# Minibinder edits against allograft inflammatory factor 1

Target, allograft inflammatory factor 1: MDHNAQGGKAYGLLKSQQEERLLSINETYLSDPKHAEEEDLSSKLEMFKKKYMEFDLNDQGEIDLMGLKQMLEKLGLAKTHLELKKMMSEVVGDTSKETISYNDFLNMMLGKKNAILKLILMFEGMGKEQEKKDVAPPSRKTFADLP

Starting binder: QSIRELMKELERAIENGESEEEIYKILAKIFLAMMGRKESEERIERARKILKNLPPEELLQFIFLMMTMASQ

Predicted complex (target, then binder):
């Protein structure tokens, strides 16, 4: 009986504790009047929690530069250390922050300055230069069908 | 083509050592799928140019969204 600690058991406890913290954060968003008008907020927050837990998180349960680096490498988008630091600082808005927290992630995914909306508008604007159409509302499969 | 299937195409392109140009082409296809738009050569090129010129913050937001939708 020279082995006793199950690394798997300690890891499982860490992950449970991390999940409990994310659930607590989700509860603060659900009770915050600022987000009261978000459609399907409870479902979105549950989905975001599950996804955030799938990232390569450090011991504090956050995405640090190494986690970000590894995520981008898996997508074929490897970046230099300086590029990663720039991405991080621009996302969290603070050059002294070294991680993307779950709060940072939620603010990004729920923010009204959503980059995906900007991308859609840029894409549609370029296509319309060839046609003089009055209005072509985006076929918004509601973003309730998306995160 | 589903976002999940396109993510597999991306993985294969990375395994095959394909160029960054090909990676962004696949990302463009994913963007179109997220919008519910059919692919065309013009649409892929248009989306690729937009994605390649994104500021870092916006690119990361797109990546997070893409990965979230691929998990569904």
């Amino acid at each position: 009986m020279d082995h006793n600690a199950q690394g798997g058991k300690a890891y499982g406890l860490l992950k449970s504790q991390q999940e409990e913290r994310l659930l607590s954060i989700n509860e603060t968003y659900l009770s915050d009047p600022k987000h009261a008008e978000e459609e399907d907020l409870s479902s979105k927050l549950e989905m975001f929690k599950k996804k955030y837990m799938e990232f390569d998180l450090n011991d504090q349960g956050e995405i640090d530069l190494m986690g970000l680096k590894q995520m981008l490498e898996k997508l074929g988008l490897a970046k230099t250390h300086l590029e990663l630091k720039k991405m991080m600082s621009e996302v969290v808005g603070d050059t002294s922050k070294e991680t993307i927290s779950y709060n940072d992630f939620l603010n990004m995914m729920l923010g009204k300055k959503n980059a995906i909306l900007k991308l859609i508008l840029m894409f549609e604007g370029m296509g319309k230069e060839q046609e003089k159409k009055d209005v072509a509302p985006p076929s918004r499969k509601t973003f309730a069908d998306l995160p | 083509q589903s976002i999940r299937e396109l993510m597999k195409e991306l993985e294969r392109a990375i395994e095959n050592g394909e160029s960054e140009e090909e990676i962004y082409k696949i990302l463009a296809k994913i963007f179109l799928a997220m919008m519910g738009r059919k692919e065309s050569e013009e649409r892929i090129e248009r989306a690729r140019k937009i994605l390649k010129n994104l500021p870092p913050e916006e690119l990361l937001q797109f990546i997070f969204l893409m990965m979230t939708m691929a998990s569904q």

All structures and binding outcomes here are computed, and none is measured.

1. L65R+T68I edits binder helix 4, where Leu65 touches target Met109 and Ile116, and Thr68 meets target Met47 and Phe48. The mutant comes out far ahead in the prediction and becomes the parent. Both positions keep their partners. Arg65 adds a hydrogen bond to the Met109 backbone, and Ile68 also reaches target Lys51 and Met109. Isoleucine plausibly suits this greasy patch better than threonine, but neither edit is tested alone.

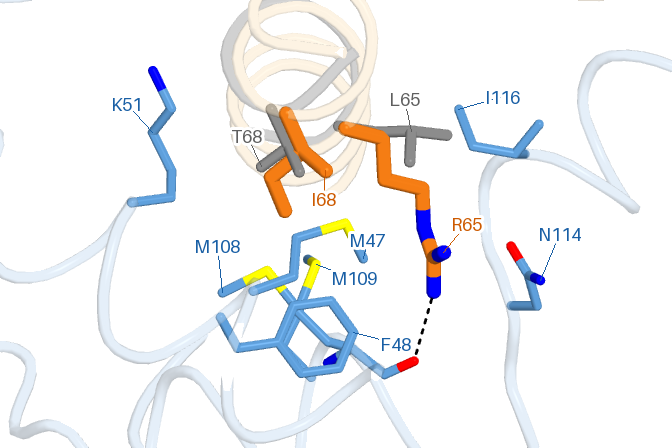
L65R+T68I near target Met47, Phe48, Met109 and Ile116, with old side chains gray, new ones orange and target residues blue. The close-ups each come from a single predicted structure, whose polar contacts are dashed; some don't hold up in repeat predictions, and the text doesn't count them.

2. E57G removes a helix 4 glutamate that lies against target Glu90 and Val91. The edit is computed to be favorable and is carried forward. Gly57 hydrogen-bonds to Glu90 through its backbone, and relief of repulsion between neighboring negative charges is the likely benefit.

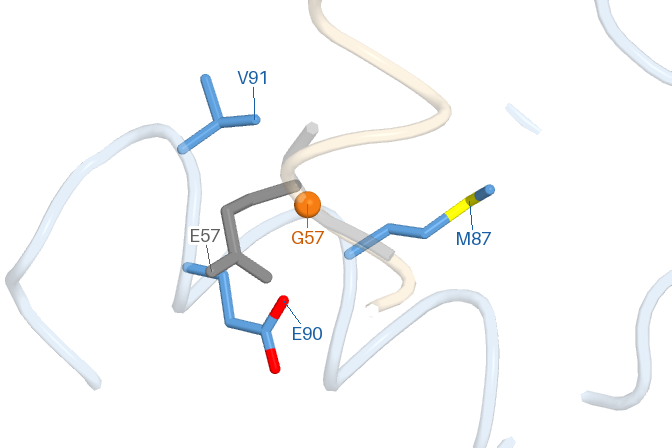
E57G with target Met87, Glu90 and Val91.

3. R37L replaces a binder loop arginine that forms a salt bridge with target Glu124. The prediction is about level, so the parent stays. Leu37 touches target Phe123 instead, which suggests that the bridge is either dispensable or offset by this nonpolar contact.

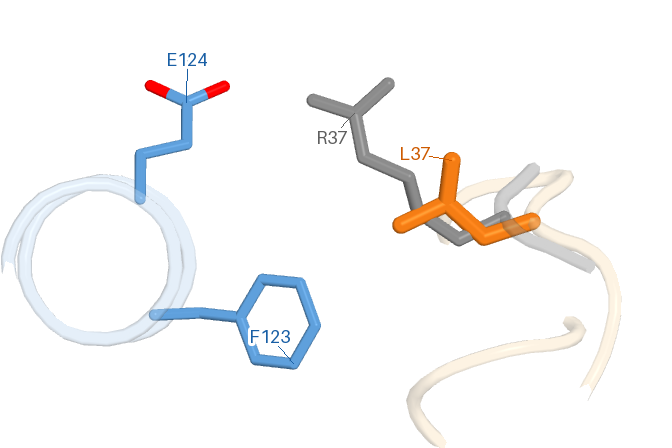
R37L with target Phe123 and Glu124.

4. R46E+F64K changes two binder helices. Arg46, in helix 3, hydrogen-bonds to the target's Phe123 backbone and touches Phe123, Met126 and Gly127. Phe64, in helix 4, sits among target Phe55, Ile63, Met71, Ile100, Phe105, Met108 and Met109. The mutant falls far behind in the prediction and is dropped. It has no reliable modelled placement, so its contacts are unknown. Burying lysine in a hydrophobic pocket is probably costly, though Glu46 may share the blame.

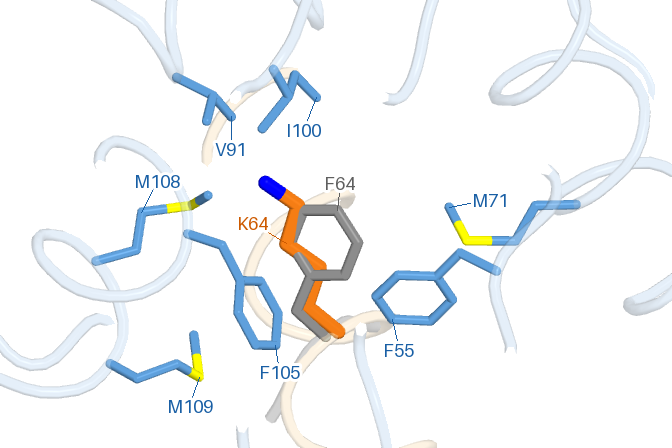
F64K laid onto the parent's pose, among target residues including Phe55, Met71, Phe105 and Met108.

5. R65Y alters the binder arginine that touches target Met109 and Ile116 and hydrogen-bonds to the Met108 backbone. Computed binding is essentially unchanged, and Arg65 is retained. Tyr65 preserves these interactions and adds target Asn114, so a ring with a hydroxyl can apparently do the same job.

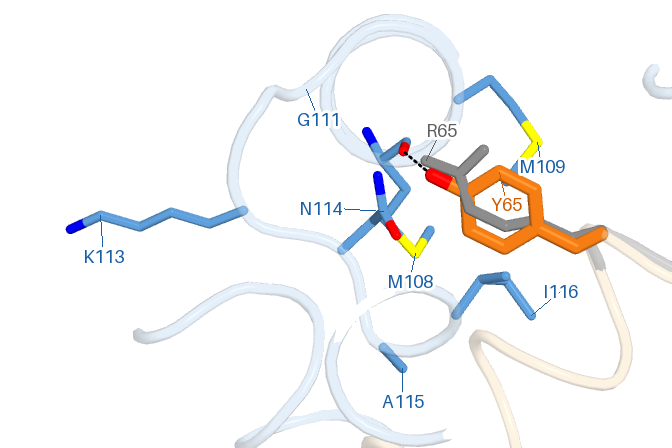
R65Y with target Met108, Met109, Asn114 and Ile116.

6. F31L shrinks a helix 2 residue resting on target Leu119, Ile120 and Phe123. The mutant ties with the parent in the prediction and is not kept. Leu31 reaches only Leu119. Other binder residues around Phe123 may cover this surface well enough without the ring.

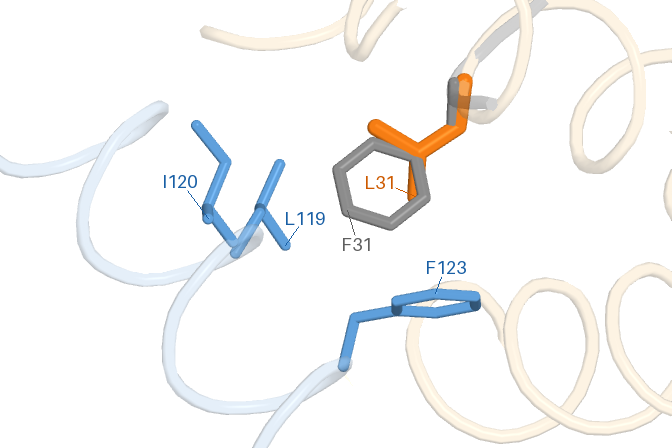
F31L with target Leu119, Ile120 and Phe123.

7. R43D reverses the charge of a helix 3 residue touching target Phe123. The computed effect is neutral, leaving the parent in place. Asp43 still meets Phe123, and since that partner is uncharged, the sign of the charge probably matters little.

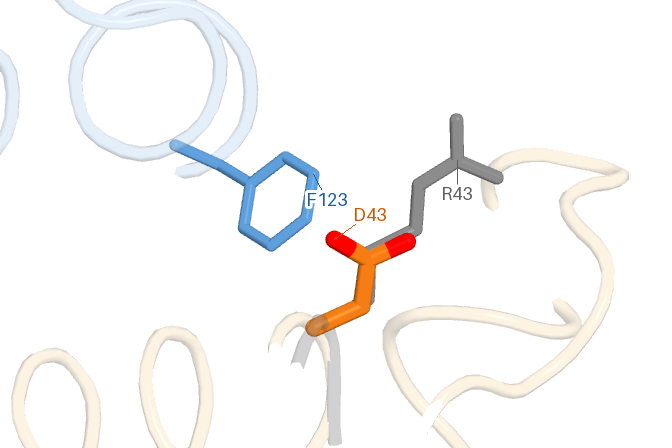
R43D with target Phe123.

8. I14A trims a helix 1 residue that contacts target Leu75 and Gly76. This mutant comes out ahead in the prediction and is the new parent. Ala14 touches only Leu75, while binder Ile23 gains target Gly76 and Leu77, binder Gln61 regains target Met108, and binder Met66 loses Leu75. The smaller side chain may let the target's loop settle against helix 2, although similar shifts in neutral mutants leave the reason uncertain.

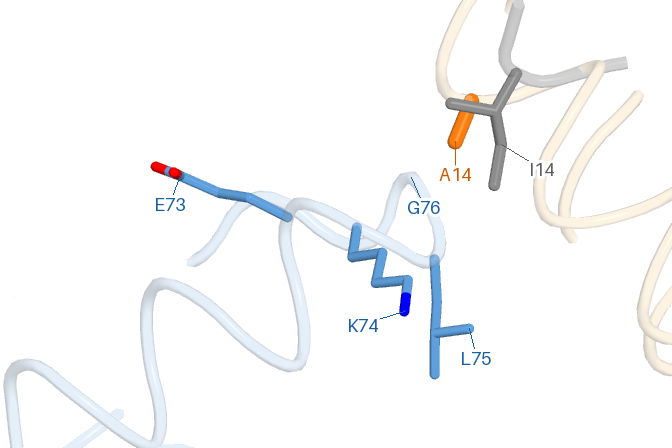
I14A with target Glu73, Lys74, Leu75 and Gly76.

9. P56G removes a proline at the start of helix 4, beside target Lys86, Met87 and Glu90. The prediction hardly moves, and the proline stays. Gly56 trades those contacts for a backbone hydrogen bond to Glu90, while binder Phe64 loses target Ile63 and Met71. The gain and losses may roughly cancel.

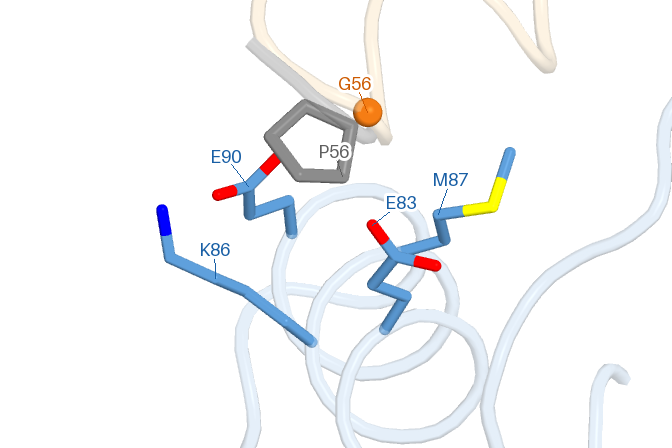
P56G with target Lys86, Met87 and Glu90.

10. Q61L replaces a helix 4 glutamine that touches target Met108 and Ala115 and hydrogen-bonds to the Ala115 backbone. It is computed to be neither favorable nor unfavorable, and is set aside. Leu61 keeps Met108 and reaches target Lys112, so nonpolar contact seems able to stand in for the hydrogen bond.

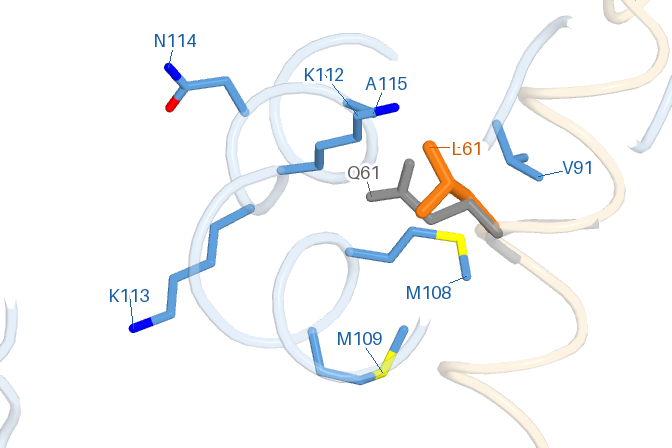
Q61L with target Met108, Lys112 and Ala115.

11. L54F+S71V enlarges binder Leu54, a loop residue against target Leu119, and replaces Ser71, which only grazes target Lys51 from helix 4. The pair finishes level in the prediction and is not adopted. Phe54 spreads across target Ala115, Lys118, Leu119 and Met122, and Val71 rests on Lys51. The contacts do not explain why this wider coverage brings no gain.

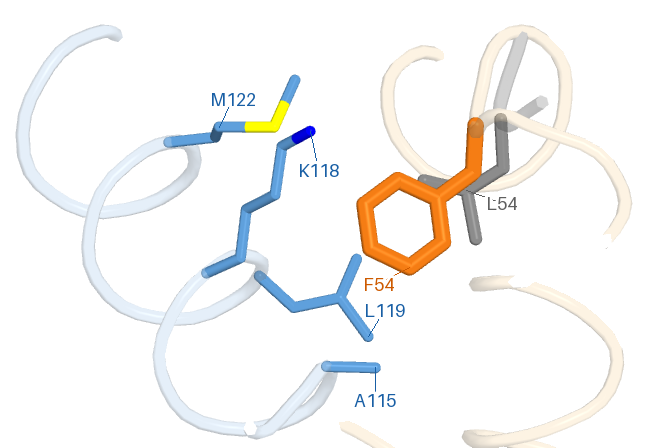
L54F with target Ala115, Lys118, Leu119 and Met122.

12. I23V+M67W shortens binder Ile23, in helix 2 beside target Gly76 and Leu77, and enlarges Met67, in helix 4 against target Lys51, Phe55 and Met71. Predicted binding stays about the same, so the parent stands. Both positions keep their partners, and Trp67 adds target Glu54 and Phe105. There appears to be room for a large ring, though the pairing could mask opposing effects.

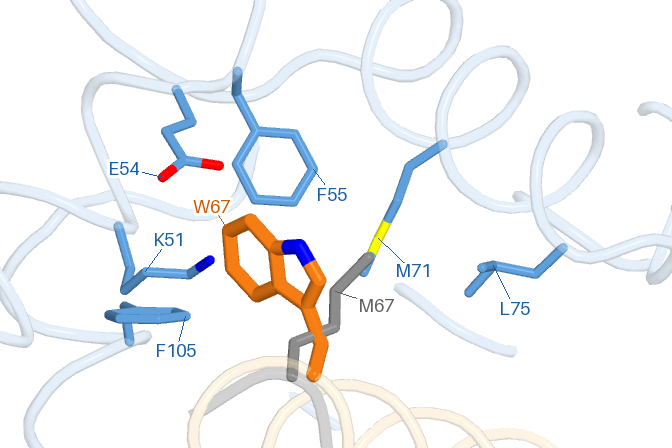
M67W with target Lys51, Glu54, Phe55, Met71 and Phe105.

13. R37V returns to the binder loop arginine paired with target Glu124. The mutant comes out neither ahead nor behind in the prediction, and Arg37 remains. Val37 makes no lasting contact with the target. With nothing replacing the salt bridge this time, the simplest reading of both edits at this position is that the bridge contributes little.

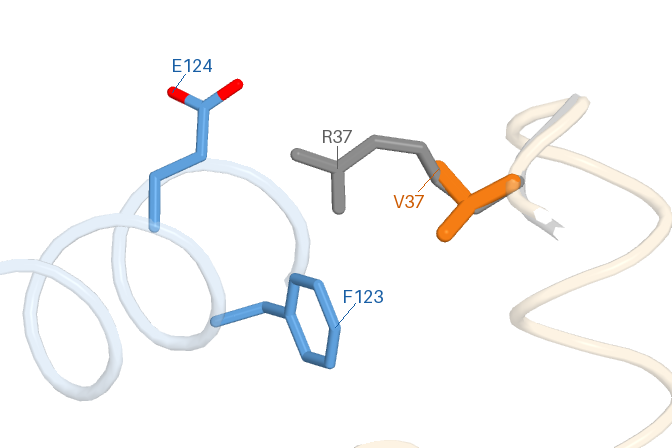
R37V with target Phe123 and Glu124.

14. E58N neutralizes a helix 4 glutamate salt-bridged to target Lys118. The computed result matches the parent's, and the edit is left out. Asn58 has no consistent target partner. This bridge also looks optional, perhaps because water competes well for the charged groups.

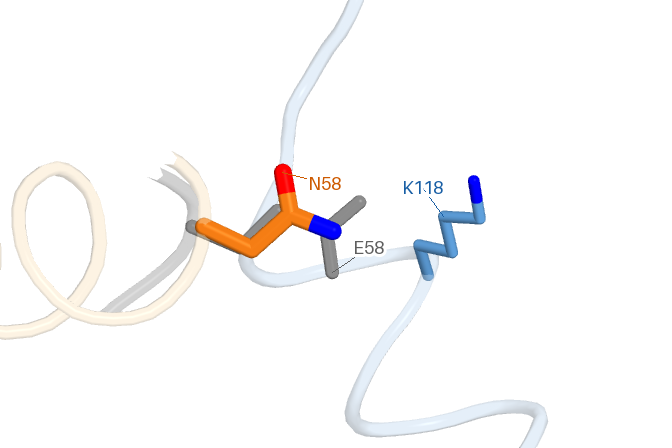
E58N with target Lys118.

15. F64H swaps the helix 4 ring enclosed by target Phe55, Ile63, Met71, Ile100, Phe105, Met108 and Met109. The edit is computed to be strongly unfavorable and is discarded. The mutant cannot be placed on the target with confidence. Histidine is aromatic but smaller and more polar, so the pocket probably needs hydrophobic bulk. This fits mutant 4, and here the loss traces to position 64 alone.

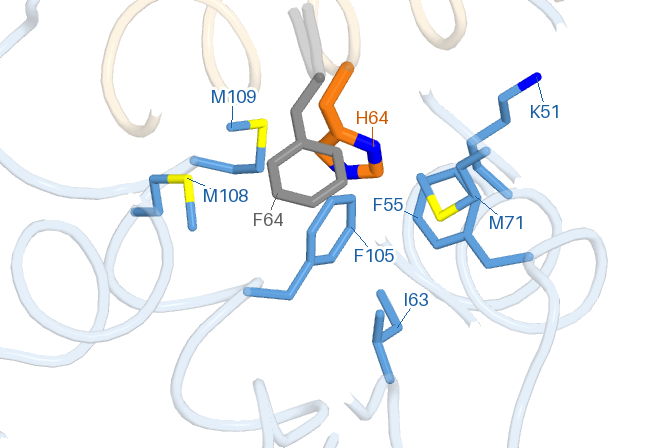
F64H laid onto the parent's pose, among target residues including Phe55, Met71, Phe105 and Met108.

16. R65E reverses the charge of the binder arginine that touches target Met109 and Ile116 and hydrogen-bonds to the Met108 and Met109 backbones. The prediction shows no real change, and the parent is kept. Glu65 retains the side-chain contacts without the hydrogen bonds. Neither those bonds nor the positive charge seems essential, which points indirectly to Ile68 as the main contributor in mutant 1.

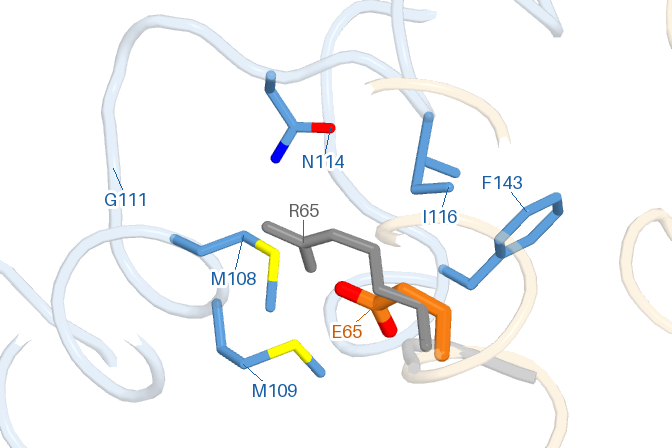
R65E with target Met108, Met109 and Ile116.

The best design is mutant 8, which carries I14A+E57G+L65R+T68I. It comes out far ahead of the starting binder in the prediction, with a confidently modelled interface.

Final binder: QSIRELMKELERAAENGESEEEIYKILAKIFLAMMGRKESEERIERARKILKNLPPGELLQFIFRMMIMASQ

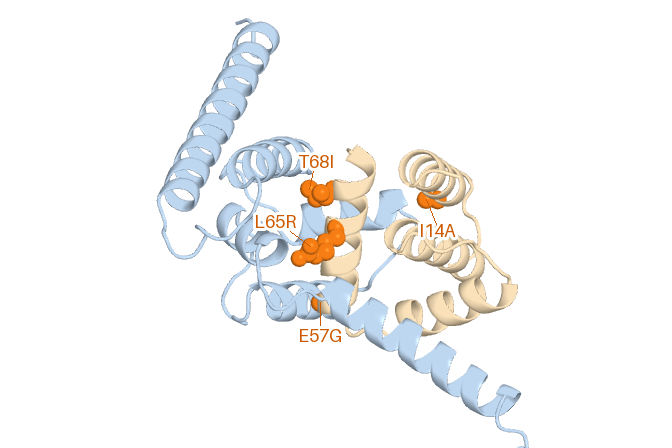
The whole final complex, with the target pale blue, the binder pale orange and side chains that differ from the start as orange spheres.

The predictions favor a hydrophobic interface built around binder helix 4. Its clearest requirement is phenylalanine at position 64, filling the target pocket around Phe55, Met71, Phe105 and Met108. They also favor isoleucine at 68, against target Met47, Phe48 and Met109, although that evidence comes from a paired edit. Small residues do well at two sites: glycine at 57 beside target Glu90, and alanine at 14 beside target Leu75.

Binder helices 2 and 3 cover a second nonpolar surface, around target Leu119, Ile120 and Phe123, where leucine at 31 and aspartate at 43 are each tolerated. Binder Leu60 lies against target Leu68, Met87 and Val91, but its importance is untested. Position 65 accepts arginine, tyrosine or glutamate, and the salt bridges from binder positions 37 and 58 can each be removed with little predicted effect.

The predictions argue against polar or charged residues at position 64 and against a glutamate at 57 facing target Glu90. They give no reason to add bulk merely to touch more of the target.